Mutating a nanobody against a DUF4156 domain-containing protein

The target is a DUF4156 domain-containing protein from a Burkholderiaceae bacterium.

Target sequence: MKKPTKLLLGLMCATPLVASAVTHYTVAHTRIHGQDVIIFPVSGKMKAVPSSDKEALVRGLTRCANSAGLSGRAVIAWPNHNGTVGAYGPKKVIPHFETINMNWVTQRVNKKLACD

Starting nanobody, numbered sequentially along the chain: DVQLVESGGGLVQAGGSLRVSCAASGRTSYIDVMGWFRQAPGKEREFVAAINLSGGSTYYADSVKGRFTISRDSAKNTVYLQMNSLKPEDTAVYYCAAALPVLDGVYYSENDYNYWGQGTQVTVSS

All structures and binding outcomes here are computed predictions, with no experiment behind them.

1. In silico, the affinity of the R27K, D32P variant falls far below that of the parent, here the starting design. In the parent's CDR1, Arg27 hydrogen-bonds to the backbone of target Ala48 and rests on target Pro50, while Asp32 forms a salt bridge with target Lys45. The variant cannot be placed reliably. Proline removes that acid and constrains the loop, which may matter more than the milder lysine swap.

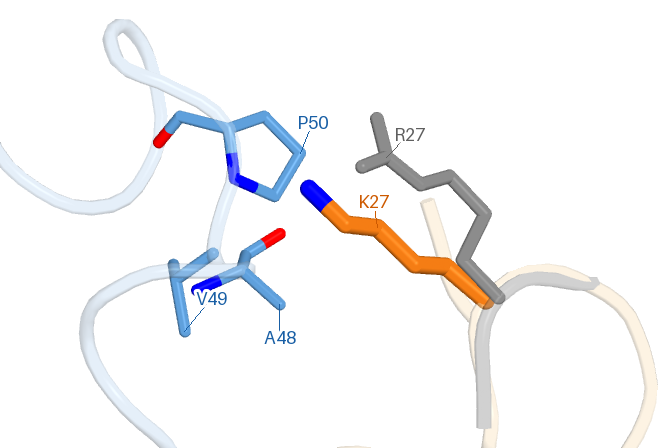
R27K overlaid on the parent's pose, with the old side chain gray, the new one orange, and target Ala48, Val49 and Pro50 blue. Each close-up shows one of several predicted models, with close polar atoms joined by dashes; the text goes by what most predictions agree on, which may be fewer bonds.

2. A quick computational pass on Y30H, N111K and D112M suggests they hurt binding badly. The parent's Tyr30 lies against target Lys45, Ala48, Val49 and Pro50. In CDR3, Asn111 grazes target Asp116, and Asp112 hydrogen-bonds to target Thr23 and Tyr25. No dependable pose emerges, but histidine offers less hydrophobic surface, and methionine is a poor substitute for a hydrogen-bonding carboxylate.

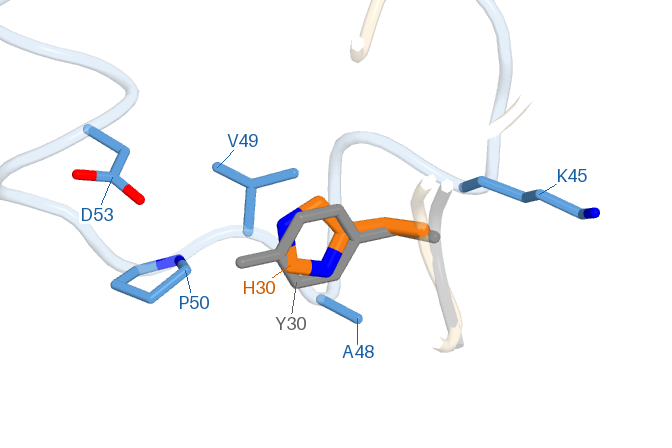
Y30H overlaid on the parent's pose, near target Lys45, Ala48, Val49 and Pro50.

3. D32E, Y107E and Y115S greatly weaken predicted binding. Besides the Asp32 salt bridge, the parent has Tyr107 brushing target Thr23 and Tyr115 hydrogen-bonding to target Asp53. The variant's placement is uncertain, though serine is probably too short to keep that hydrogen bond.

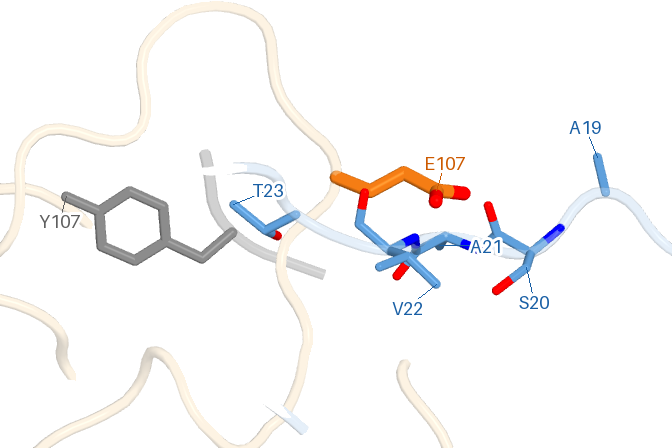
Y107E overlaid on the parent's pose, beside target Ala21, Val22 and Thr23.

4. With G105E and N111K, both in CDR3, computed affinity improves over the parent. Position 105 has no stable contact before or after, but Lys111 settles against target Asp116, which asparagine only grazed. Opposite charges plausibly help, although the mutations are not separated. The pose also shifts: Leu100 moves from target Leu57 to target Asp53, Val102 replaces Pro101 in a backbone hydrogen bond with target Ser43, and Arg27 loses its hydrogen bond. Both mutations carry forward.

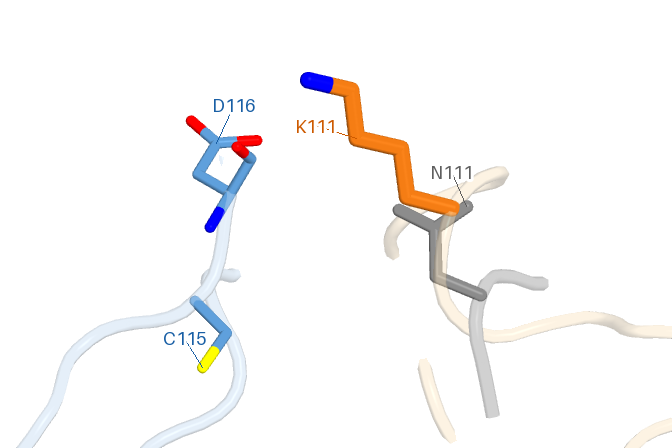
N111K beside target Cys115 and Asp116.

5. Y30M with L103Y seems, in the model, to hurt binding severely. The parent's Tyr30 covers target Ala48, Val49 and Pro50, and its Leu103 leans on target Tyr25. Without a trustworthy pose, I can only infer that flexible methionine replaces the ring poorly, or that tyrosine is too bulky at 103.

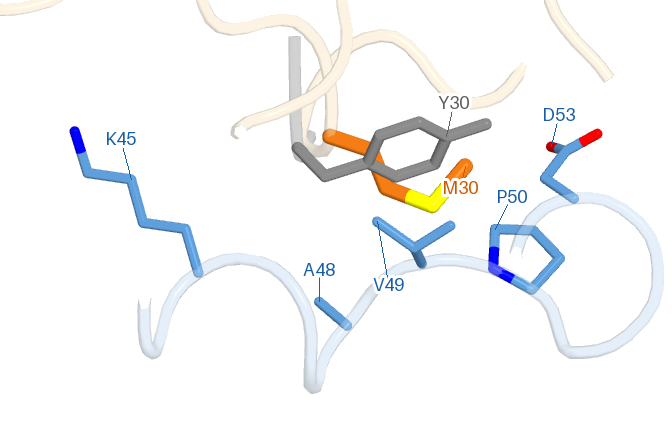
Y30M overlaid on the parent's pose, near target Ala48, Val49 and Pro50.

6. L103I, E105H and K111S are predicted to weaken binding. Ile103 still meets target Tyr25, and position 105 still has no lasting partner. Ser111, however, only skims target Cys115 and Asp116, and the backbone bond to target Ser43 reverts to Pro101. This fits the idea that Lys111 was helping.

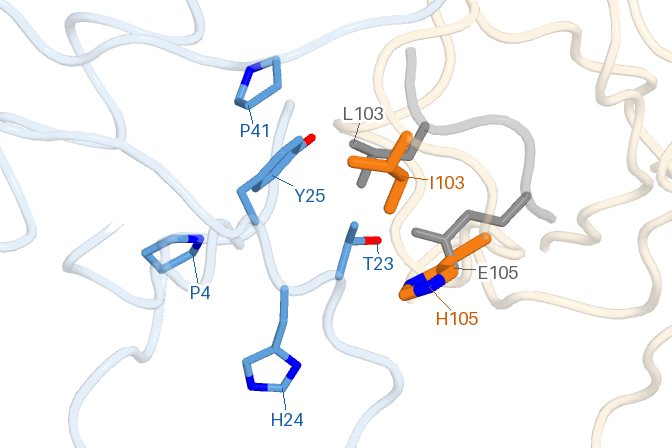
L103I and E105H with target Thr23, His24, Tyr25 and Pro41.

7. The modelled affinity of the L100I, L103I, Y108P variant declines sharply. In the parent's CDR3, Leu100 touches target Val49 and Asp53, Leu103 touches target Tyr25, and Tyr108 touches target Leu17 and Ala21. There is no reliable new pose to inspect. Adding beta-branched residues and a proline together may distort the loop.

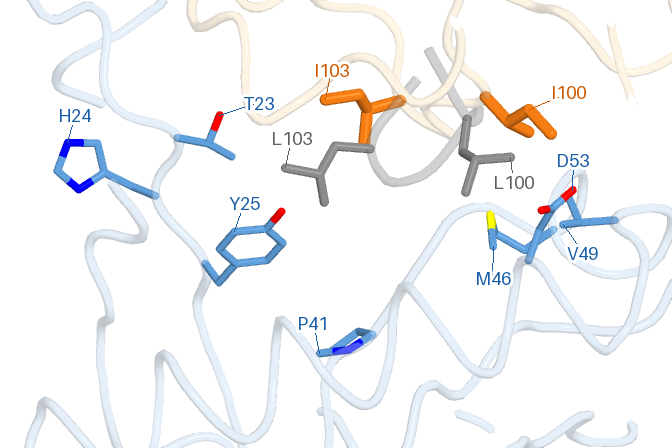
L100I and L103I overlaid on the parent's pose, near target Tyr25, Val49 and Asp53.

8. On a quick look at the prediction, V102I, L103G and Y108T seem to hurt binding. Ile102 keeps valine's contacts with target Val42 and Leu57 and adds target Tyr25, but cedes the backbone bond with target Ser43 to Pro101. Gly103 has no side chain to cover target Tyr25, and Thr108 trades tyrosine's packing for a hydrogen bond to the backbone of target Ala21. Lost hydrophobic contact is a plausible cause.

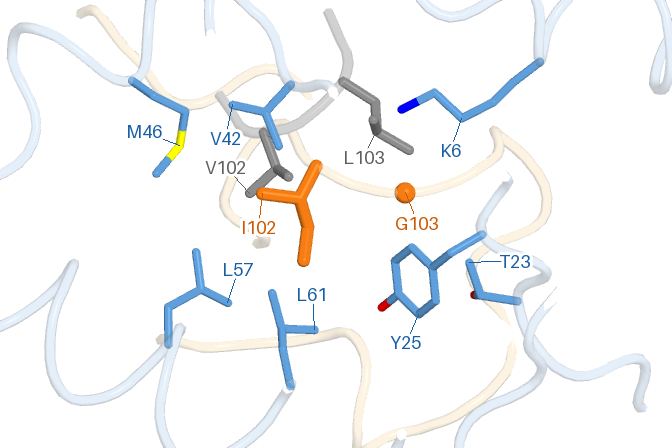
V102I and L103G with target Tyr25, Val42 and Leu57.

9. G55S, E105V and Y108V strengthen predicted binding. Neither position 55 in CDR2 nor position 105 holds a steady contact before or after. Val108 only brushes target Val18 and Ala21, whereas tyrosine sat against target Leu17 and Ala21. The pose shifts, but the contacts do not explain the gain. This variant becomes the parent.

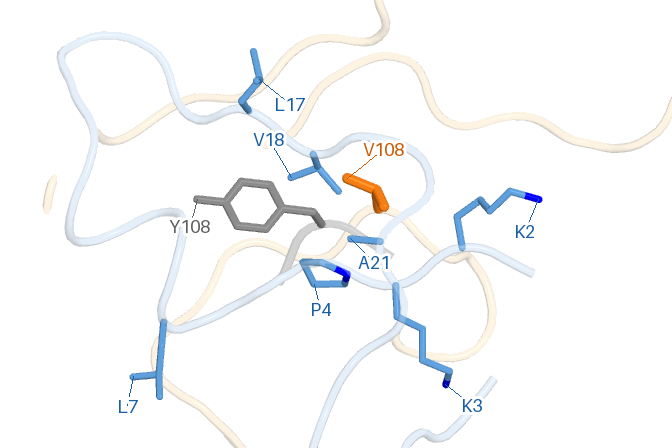
Y108V near target Leu17, Val18 and Ala21.

10. In silico, D32E, Y107L and S109F take affinity far below the parent's. Glu32 preserves the salt bridge with target Lys45, Leu107 gives up a faint contact with target Thr23, and Phe109 reaches target Ala21 and Val22, which serine did not. As the pose moves, Lys111 loses a hydrogen bond to the backbone of target Asp116. That may contribute, though it hardly explains so large a drop.

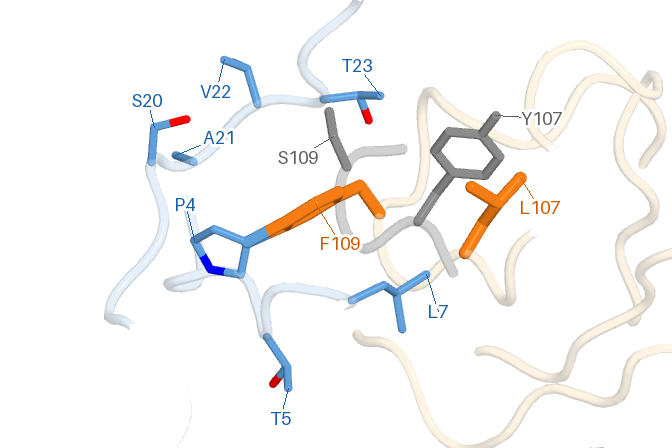
S109F and Y107L beside target Ala21, Val22 and Thr23.

11. Y30N with D32R looks very damaging to modelled binding. The variant has no convincing pose, but the chemistry is suggestive. Asparagine lacks the ring that covered target Ala48, Val49 and Pro50, and arginine puts a positive charge where Asp32 paired with target Lys45.

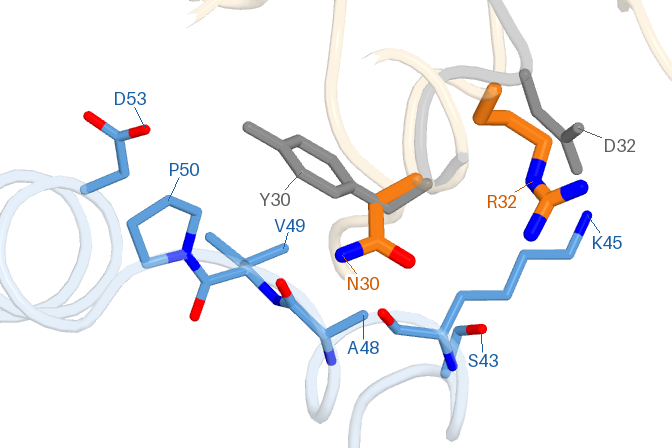
Y30N and D32R overlaid on the parent's pose, near target Lys45, Ala48, Val49 and Pro50.

12. V106I, S109R and D112E are expected to strengthen binding. Ser109 had no steady partner, whereas Arg109 forms a salt bridge with target Asp116, hydrogen-bonds to the backbones of target Ala21 and Cys115, and lies along target Val22. Glu112 keeps aspartate's hydrogen bond to target Thr23, position 106 stays unengaged, and the shifted pose lets Ser54 hydrogen-bond to target Lys45. Arginine's reach and charge make it the likeliest contributor, though it is not tested alone. All three mutations carry forward.

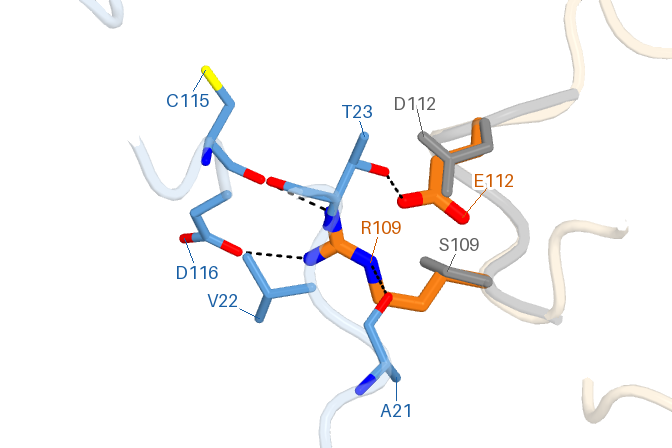
S109R and D112E, with the parent overlaid on the new pose, near target Ala21, Thr23, Cys115 and Asp116.

13. Computed affinity for R27P, Y30F and E112I declines steeply relative to the parent. Pro27 touches target Ala56, giving up arginine's hold on target Ala48 and Pro50. Phe30 also leaves those residues and sits on target Met46, Val49 and Leu57. Ile112 loses the hydrogen bond to target Thr23, and Arg109 loses its bond to target Cys115. The new hydrophobic contacts apparently cannot make up for the polar ones.

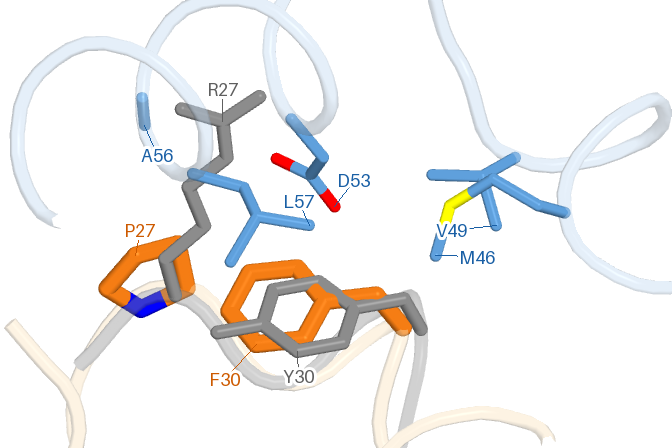
Y30F and R27P, with the parent overlaid on the new pose, near target Met46, Val49, Ala56 and Leu57.

14. A quick pass on A99T, L103T and V105E predicts that they hurt binding. Position 99 remains without a stable contact. Thr103 leaves target Tyr25 and only grazes target Val22, which Glu105 now contacts. Despite some new packing elsewhere, the hydrogen bonds from Val102 to target Ser43 and from Glu112 to target Thr23 disappear. Threonine may be too small and polar to anchor the loop as leucine does.

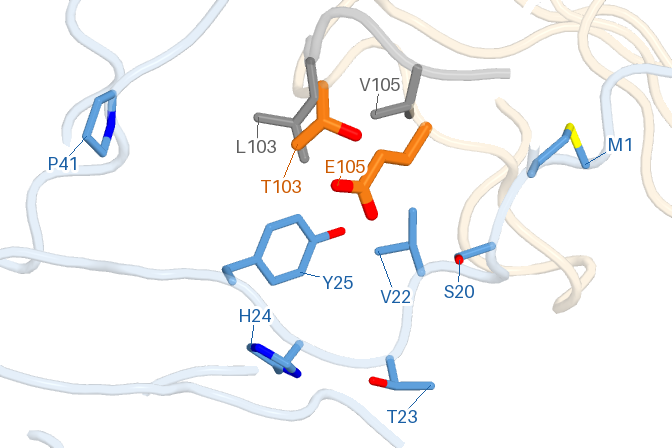
L103T and V105E with target Val22, Thr23 and Tyr25.

15. V105E, Y107P and V108T weaken binding in the model. Glu105 picks up only glancing contacts with target Thr23 and His24, and Pro107 brushes target Thr23 as tyrosine did. Thr108 swaps valine's packing against target Ala21 for a hydrogen bond to its backbone. Ser54 and Pro101 both lose contact with target Lys45, so the cost may come from the altered pose.

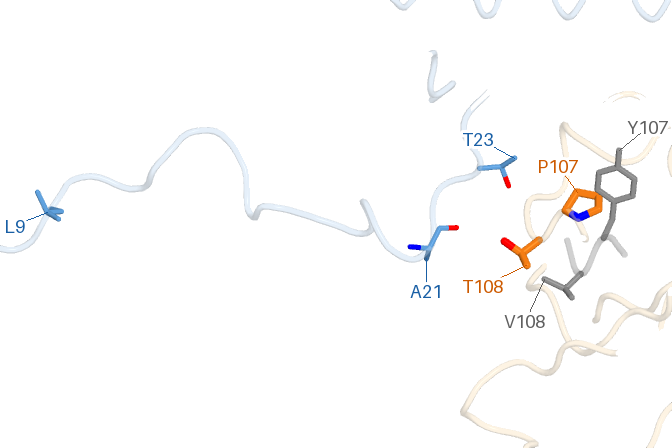
V108T and Y107P near target Leu9, Ala21 and Thr23.

The best design comes from trial 12 and is predicted to bind far better than the start. Its net mutations are G55S, G105V, V106I, Y108V, S109R, N111K and D112E.

Final sequence: DVQLVESGGGLVQAGGSLRVSCAASGRTSYIDVMGWFRQAPGKEREFVAAINLSSGSTYYADSVKGRFTISRDSAKNTVYLQMNSLKPEDTAVYYCAAALPVLDVIYVREKEYNYWGQGTQVTVSS

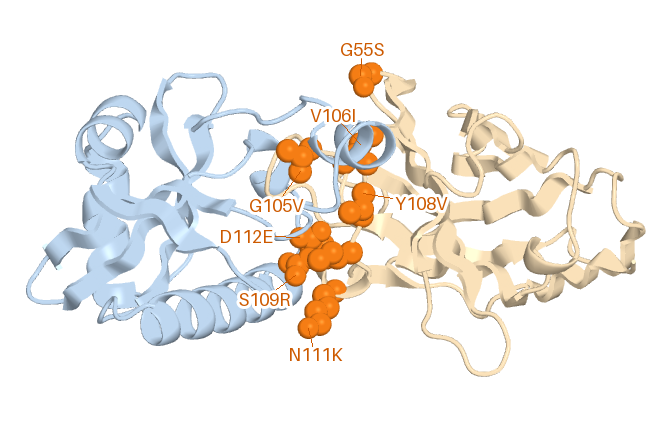
The final complex, with the target pale blue, the nanobody pale orange and the side chains that differ from the start as orange spheres.

Because every trial combines mutations, preferences at single positions are inferences. The predictions favor a hydrophobic CDR3 center: Leu100 against target Val49 and Asp53, Pro101 against target Lys45, Met46 and Val49, Val102 against target Val42 and Leu57 with a backbone bond to target Ser43, and Leu103 against target Tyr25. In CDR1, they favor keeping Arg27 and the Tyr30 ring by target Ala48 and Pro50, with an acid at 32 facing target Lys45.

Around that center, they favor a long, positive side chain at 109 for target Asp116, probably lysine at 111, and a small hydrophobic residue at 108 for target Ala21. Hydrogen bonds complete the interface, from an acid at 112 to target Thr23, Ser54 to target Lys45, and Tyr115 to target Asp53. They argue against new prolines in these loops, replacing Tyr30, shrinking Leu103, removing the negative charge at 32, or making 112 hydrophobic.